# Reading the interface between a minibinder and a bacterial cupin

## The starting design

Our target is a bacterial cupin domain-containing protein, and our binder is a helical minibinder of 93 residues. All structures and binding effects here are inferred by computation, not observed in experiments.

Target sequence: MKTAAAQMNVSAAHACHGGTGSLVCREVHGDYTRPEAGIKFVHDDVLPPGASIGEHRHDGDEEFYYILEGSGEMTLDDETVAVQAGDFCFTRSGHRHSLRNTGTLPLRLLVVCAKN

Starting binder sequence: GEVQEMLKNFRKRYEEFYAKADEEQREILDDIKENAETFVKLYEKSVAERDEDDFDDEEEEEIEKQVKFYMAMSLMAMENVLENDPDDFKNKH

Backbone model:
């Protein structure tokens, strides 16, 4: 199956997980209806300066952020780490994470969430 | 430049969407507009302050592509505000 970029839904996610500002999300893929499906969704997200994905816990799934452009700061459970383009951050079920754009340019990432 | 032309078009579309939007939708449209304007300002300031002695021609082109991409996505996101429930995507990240 191929989905053309022009057919992907693009939206704004205001105060995502209780974060700040709004991010712009392109839904590359989403399949929430198949209990046997491994991949829940794939998003191409852009956070403007100061915007964040608020801290949240995963339950029954796991999620990675692959940073495509820009830089920012993540919480990974109780630790705070800097991230930049090329970094990979994986959050397993039962764990928490957040992401904030601490730079002055777009922070763009690929988000993949998978059932486990 | 092309980024400023995109911003002018973006502002025109914002006014059109704002006129049709309810109060909650307008708040989201305002966030999108402010973010887009902020990115353009920061981009233009960054370009104006760059040192010509480094290798930044390729870097500048890449940053410009990112800003243009963000502007295009922001325009599409504004259109979606009026067509969909804005809370549908709030907690999917």
């Amino acid at each position: 199956m191929k989905t053309a970029a022009a057919q992907m839904n693009v939206s704004a996610a205001h105060a995502c997980h209780g974060g700040t500002g709004s991010l712009v999300c392109r839904e590359v893929h989403g399949d929430y209806t198949r209990p046997e499906a491994g991949i829940k969704f794939v998003h191409d997200d852009v956070l403007p300066p100061g915007a964040s994905i608020g801290e949240h816990r995963h339950d029954g799934d796991e999620e990675f952020y692959y940073i495509l452009e820009g830089s920012g700061e993540m919480t990974l459970d109780d630790e705070t780490v800097a991230v930049q383009a090329g970094d990979f951050c994986f959050t397993r079920s039962g764990h928490r994470h957040s992401l904030r754009n601490t730079g002055t340019l777009p922070l763009r990432l690929l988000v993949v969430c998978a059932k486990n | 430049g092309e980024v400023q032309e995109m911003l002018k078009n973006f502002r025109k579309r914002y006014e059109e969407f704002y006129a049709k939007a309810d109060e909650e939708q307008r708040e989201i449209l305002d966030d999108i507009k402010e973010n887009a304007e902020t990115f353009v300002k920061l981009y233009e300031k960054s370009v104006a302050e760059r040192d010509e002695d480094d290798f930044d021609d390729e870097e500048e082109e890449e940053i410009e592509k990112q800003v243009k991409f963000y502007m295009a996505m922001s325009l599409m996101a504004m259109e979606n505000v009026l067509e969909n429930d804005p809370d549908d995507f709030k907690n999917k990240h």

The binder lays helices 2 and 3 across the target's strands and neighbouring loops. On helix 2, Asp31 hydrogen-bonds to target His14, Asn35 rests on Pro48, and Phe39 covers Pro48, Pro49, Leu105 and Pro106. On helix 3, Phe69, Tyr70, Met73 and Met76 spread over a patch that includes target Val10, Val24 and Val46. Binder Ala77 and, from helix 4, Phe89 both meet target Ser11.

Each candidate is built on the best design so far, the incumbent, and compared with it.

## Helices 2 and 3 against the target's strands

The first candidate combines Y70W and A77M, and my read is a probable loss in affinity. In the incumbent, these helix 3 positions meet target Val24 and Val46 (Tyr70) and Ser11 (Ala77). With both enlarged, the binder cannot be placed reliably. Crowding is a plausible cause, though we cannot assign it to either mutation. The starting design remains the incumbent.

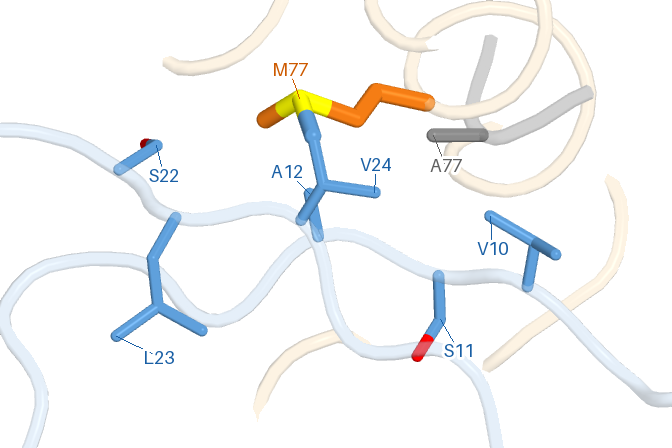
A77M is shown near target Val10, Ser11 and Val24, with the old side chain gray, the new one orange and target residues blue. In every panel, a dashed line is a polar contact in that particular model; some don't hold up in repeat predictions, and the text doesn't count them.

Bearing F69W, the binder is predicted to bind more strongly. Phe69 on helix 3 lies against target Arg26, Val46 and Arg108. Tryptophan keeps Val46 and Arg108 but leaves Arg26, and binder Met73 loses Val24. The contacts alone do not explain the gain, but the broader indole ring may better cover the valine and the arginine's long side chain. F69W is carried forward.

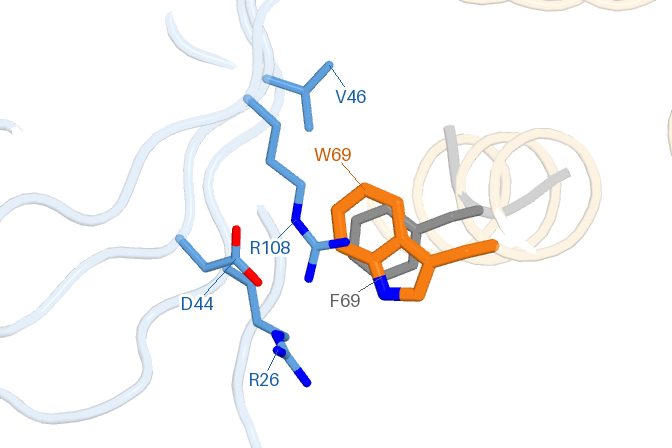
F69W is shown with target Arg26, Asp44, Val46 and Arg108.

Next comes I28V, which likely leaves the binder far looser than the incumbent. Isoleucine and valine at this helix 2 position both only graze target Ala12, while binder Ala77 loses its contact with Val24. That is little to account for so large a drop; perhaps the missing carbon helps support the binder's own helices. We keep Ile28.

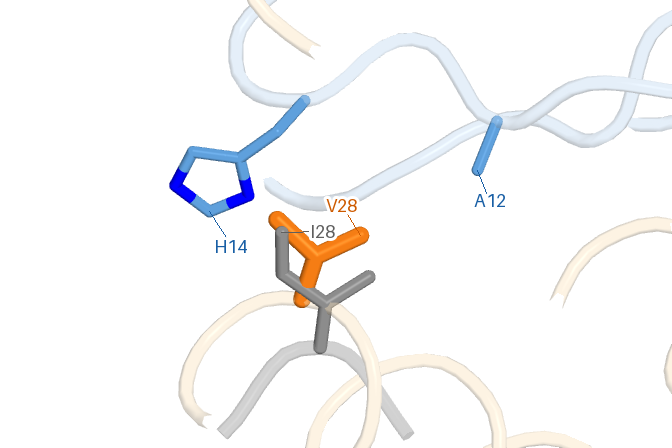
I28V is shown with target Ala12 and His14.

The candidate with L42A and Y70F should bind far less tightly than the incumbent. Leu42 on helix 2 only brushes target Thr104 and Leu105, and Tyr70 sits on Val46. The mutations remove most of the leucine side chain and the tyrosine's hydroxyl, and no dependable binding arrangement emerges. Neither is kept.

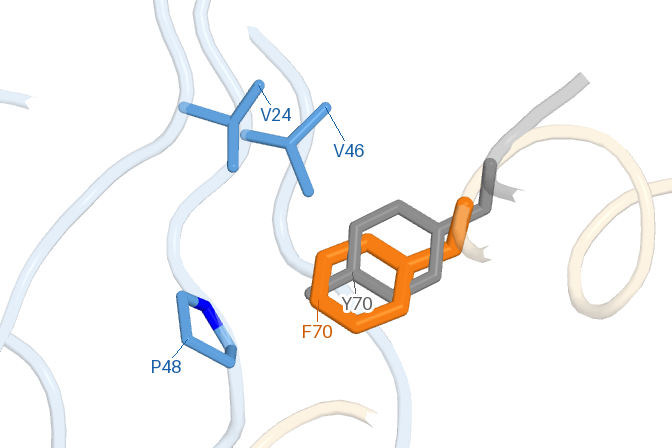
Y70F, from the candidate that also has L42A, is shown with target Val24, Val46 and Pro48.

Pairing L42N with Y70F is predicted to be very harmful to binding. Position 42 now has a polar amide, and again the binder's placement is uncertain. Y70F is common to both candidates, but so is the loss of Leu42, so either could be responsible. The incumbent stands.

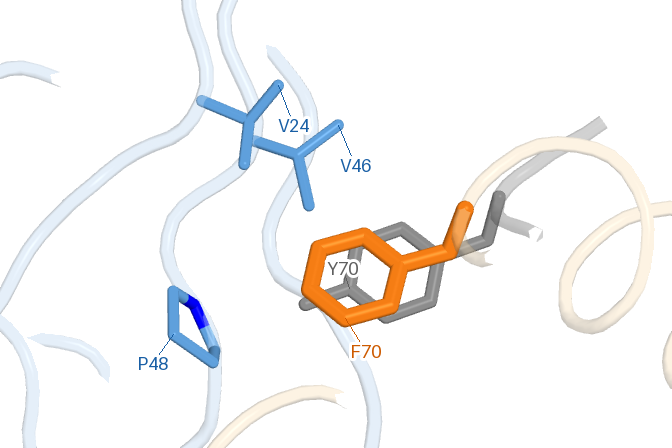
Y70F, from the candidate that also has L42N, is shown with target Val24, Val46 and Pro48.

With N35D and M76L present, the binder's hold is expected to loosen. Asp35 keeps asparagine's contact with target Pro48 and adds hydrogen bonds to the side chain and backbone of Ser22. Leu76 meets Val10, as methionine did. Binder Phe39 and Leu42 gain target Pro49, and Gln66 gains Pro106.

The losses lie elsewhere: binder Asp31 gives up the hydrogen bond it makes to Ser22 in the incumbent, Ala77 leaves Val24, and His93 loses its bond to Asp45. Asp35 may be competing with Asp31, a like charge one turn away, although M76L could also contribute. Both mutations are dropped.

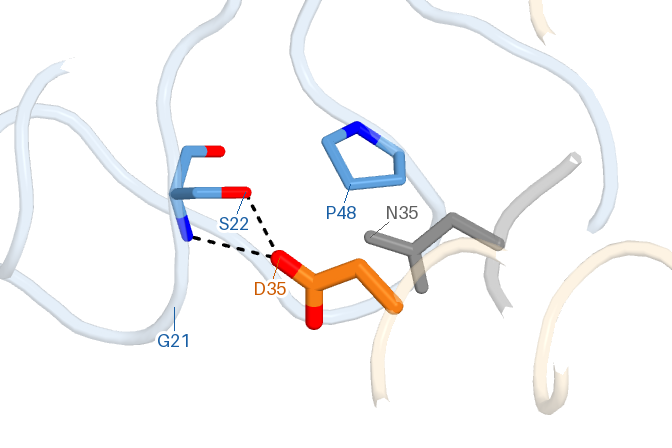
N35D is shown with target Gly21, Ser22 and Pro48.

My read on A77V is probably a large loss in affinity. Ala77 nestles against target Ser11 and Val24, and with valine there is no trustworthy model of the complex. Valine is bulkier, and its branching at the beta carbon suits helices poorly. Tight space would also fit the earlier candidate containing A77M. Alanine stays.

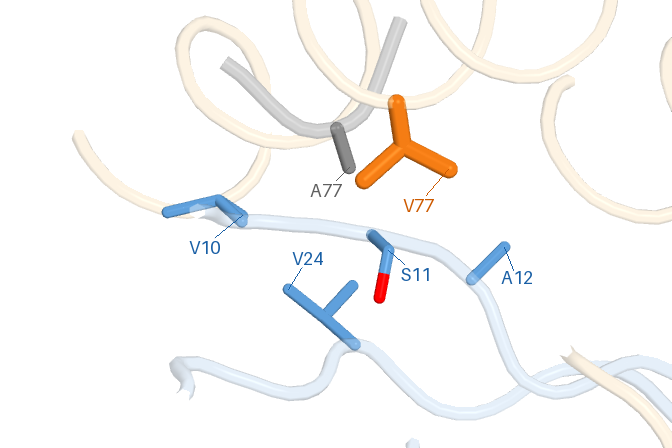
A77V is shown with target Val10, Ser11, Ala12 and Val24.

Bearing M76V, the binder is computed to bind much less strongly. Met76 reaches from helix 3 to target Val10, a contact that leucine also made. With valine, the binder finds no convincing position. The shorter, beta-branched side chain may fail to span the gap or may unsettle the helix. We retain methionine.

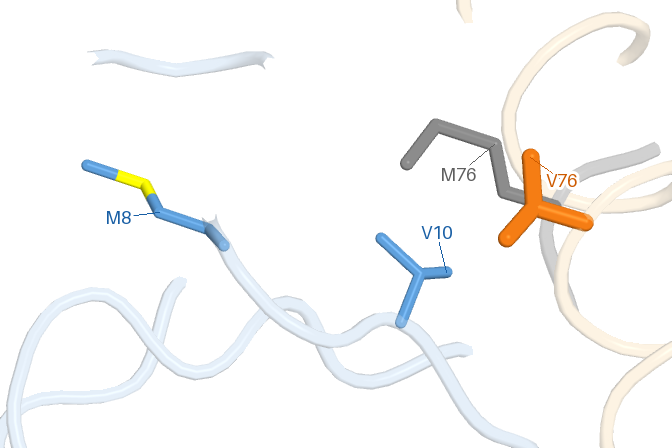
M76V is shown with target Met8 and Val10.

## Helix 4 and the region around target Ala13 and Ser22

F89M likely makes the binder tighter than the incumbent. Phe89 on helix 4 now makes only glancing contact with target Glu27. Methionine settles against both Glu27 and Ala13, and binder His93 gains contact with Leu23. A flexible chain seems to follow this surface better than a rigid ring. F89M joins F69W in the incumbent.

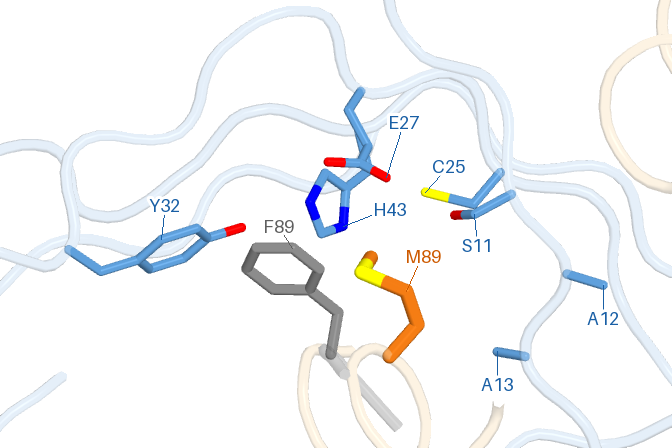
F89M is shown with target residues including Ala13, Cys25 and Glu27.

The D31S candidate should bind far less tightly. Serine preserves this helix 2 position's hydrogen bond to target Ser22, and binder Ile32 gains contact with Ala12, so the contacts leave the result unexplained. Aspartate's charge or reach may matter in a way that a hydroxyl cannot replace. Asp31 stays.

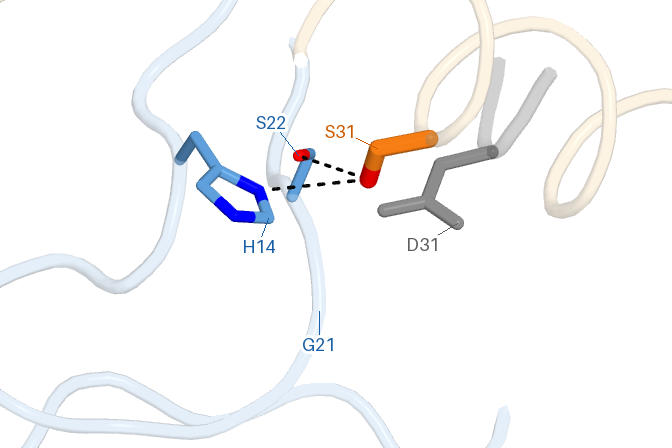
D31S is shown with target His14, Gly21 and Ser22.

Together, M73L and M89G are predicted to harm binding. Leu73 on helix 3 keeps target Val10 and trades Arg26 for Val24, while binder Ile32 gains Ala12. Gly89 gives up methionine's fit against Ala13 and Glu27, merely skimming Ala13 and Cys16. Losing that side chain and making helix 4 more flexible could explain the drop, but the leucine's share is unknown. The incumbent is unchanged.

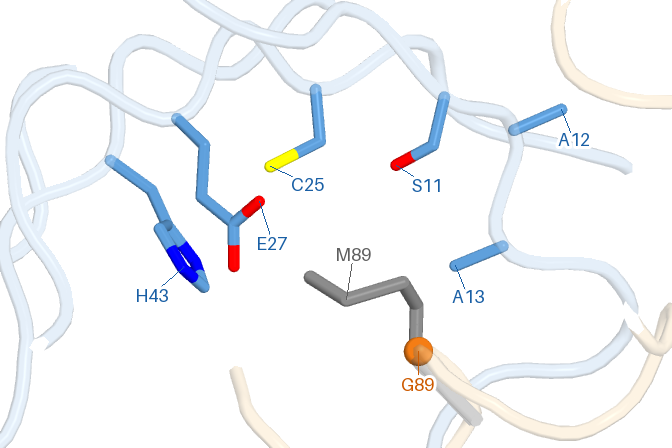
M89G is shown with target residues including Ala13, Cys25 and Glu27.

With D31H and P86R in place, the binder's hold is expected to loosen greatly. In the incumbent, Asp31 bonds to target Ser22, and Pro86 on helix 4 lightly touches Ala12. The mutant has no reliably predicted placement. This agrees with D31S in suggesting a need for aspartate, but replacing a rigid proline with a long, charged arginine could be disruptive too. We keep neither.

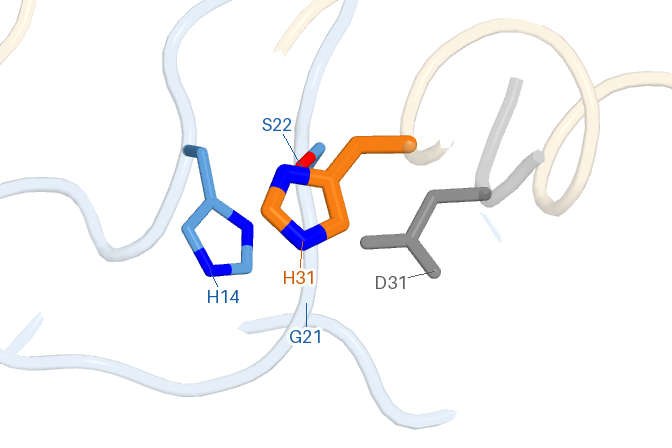
D31H is shown with target His14, Gly21 and Ser22.

## The C-terminal tail and the edges of the interface

My read on K92I with H93I is probably a large gain in affinity. Both positions lie in the binder's terminal loop. Lys92 leans on target Tyr32 and makes a backbone hydrogen bond with His43, whereas Ile92 lies against Ala13, Cys25 and His43.

Binder His93 sits among target Cys16, Leu23, Cys25, His43 and Ile53. It hydrogen-bonds to His43 and Asp45 and makes backbone bonds with His17 and His56. Ile93 retains only the His17 bond and fits against Cys16, Cys25, Asp45, Ile53 and Val111. Nearby, binder Asn91 gains a hydrogen bond to the His17 backbone, while Met89 loses Ala13 and Glu27, and Lys90 loses its close fit with Ala15.

Much of this pocket is nonpolar, so burying hydrocarbon plausibly outweighs the lost hydrogen bonds. The credit belongs to the pair, and both isoleucines are carried forward.

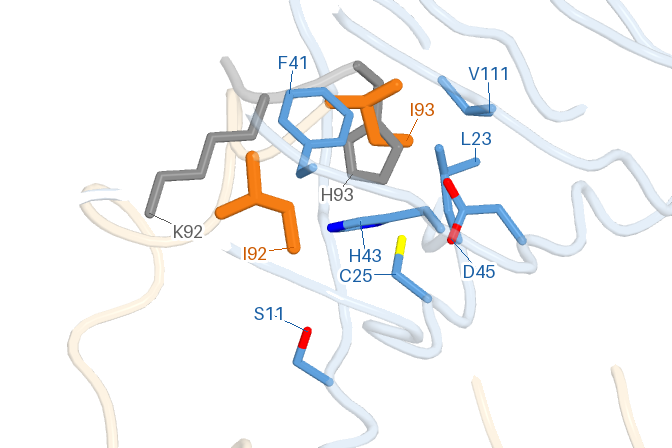
H93I and K92I are shown with target residues including Cys25, His43, Asp45 and Val111.

Bearing N80Y, the binder is predicted to bind far less strongly. Asn80 on helix 3 hydrogen-bonds to target Asn9 while touching Val10 and Ser11. Tyrosine keeps those last contacts but loses the bond. Binder Ala77 also leaves Ser11, and Asn91 lets go of His17. New contacts from binder Tyr70 to Pro106, and from Lys90 to Ala15 and the His17 backbone, apparently do not compensate. The compact amide seems the better match, and Asn80 stays.

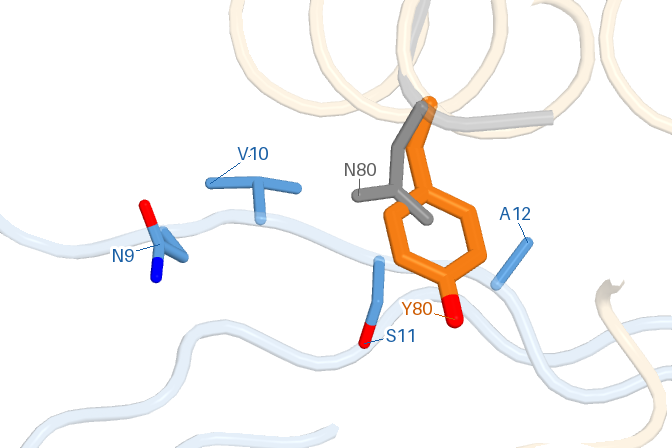
N80Y is shown with target Asn9, Val10, Ser11 and Ala12.

The candidate combining E62S and N91D is likely on par with the incumbent. Serine on helix 3 removes a negative charge close to target Glu69 but makes no lasting contact of its own. In the tail, Asp91 touches target His17 and bonds to its backbone just as asparagine does. Either both mutations matter little or their effects cancel. Neither is adopted.

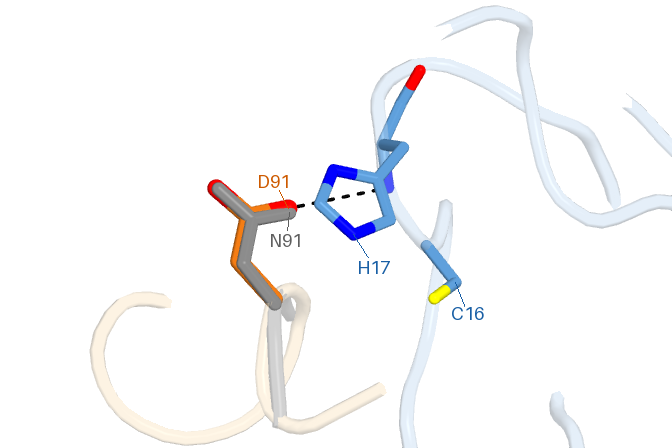
N91D is shown with target Cys16 and His17.

The K90S candidate should bind less tightly than the incumbent. Lys90 on helix 4 skims the target from Ala13 to His17, while serine has no persistent contact there. Binder Asn91 also loses its contact and hydrogen bond with His17, and Ile92 loses Ala13. We can infer that the lysine helps position the tail despite its own light touch, and we keep it.

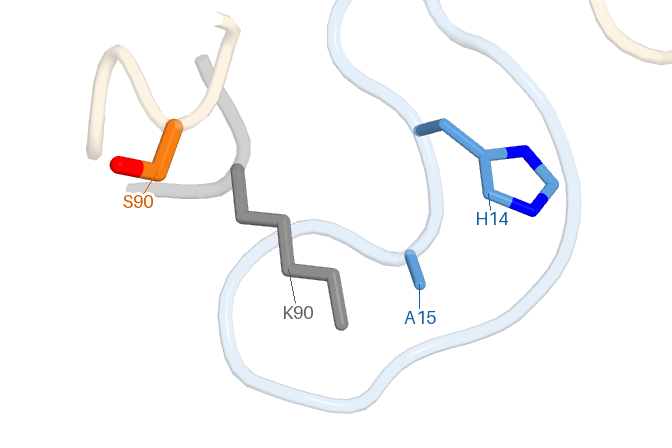
K90S is shown with target His14 and Ala15.

For binding, N35G is predicted to be very harmful. Asn35 rests on target Pro48, which glycine scarcely reaches. Binder Glu27 gains target His14 and Asp31 gains Gly21, but Trp69 loses its contact with Asp44. Glycine probably costs both surface coverage and rigidity in helix 2. Asn35 remains.

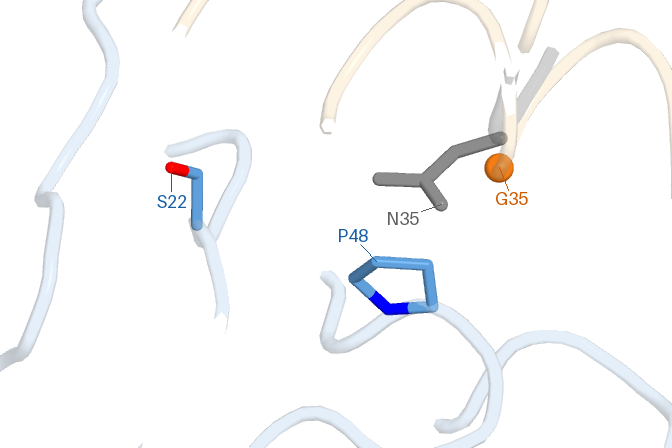
N35G is shown with target Ser22 and Pro48.

## The whole interface

The best design carries F69W, F89M, K92I and H93I. It is predicted to bind far better than the starting design, and its interface is modelled with confidence.

Final binder sequence: GEVQEMLKNFRKRYEEFYAKADEEQREILDDIKENAETFVKLYEKSVAERDEDDFDDEEEEEIEKQVKWYMAMSLMAMENVLENDPDDMKNII

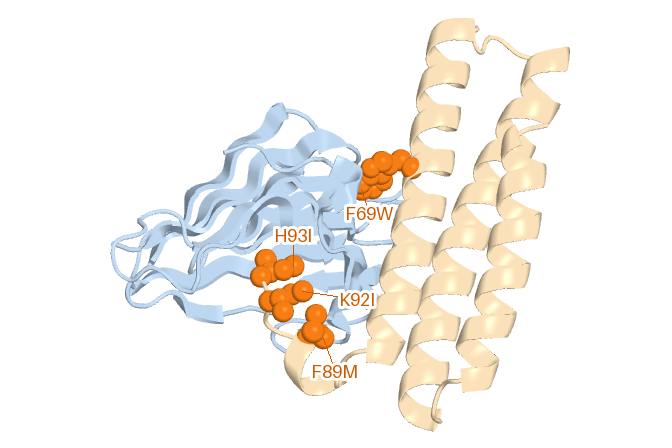
The final complex is shown with the target pale blue, the binder pale orange and the side chains that differ from the start as orange spheres.

What does this target want? The predictions favor a nonpolar tail, with binder Ile92 and Ile93 filling the pocket around target Cys25, Ile53 and Val111. Just before them, they favor Lys90 over serine and a residue at 91 that can bond to the target's His17 backbone. Methionine is preferred to phenylalanine at 89, although that advantage was seen before the tail changed.

On helix 3, the predictions favor a broad aromatic at 69 against target Asp44, Val46 and Arg108, a long nonpolar side chain at 76 reaching Val10, a small alanine at 77, and Asn80 bonding to Asn9. Tyr70 and Met73 complete this face, though neither was changed alone. On helix 2, they favor Ile28 by target His14, Asp31 bonding to Ser22 and Asn35 on Pro48, with the untested Phe39 covering Leu105 and Pro106.

The same predictions argue against extra bulk at binder positions 77 and 80, against shortening the side chains at 28, 31, 35, 76 and 90, and against changing Leu42 and Tyr70 together. They also caution against judging a mutation by its hydrogen bonds alone, since one candidate that adds bonds to Ser22 fares worse, while the tail improves as it gives bonds up.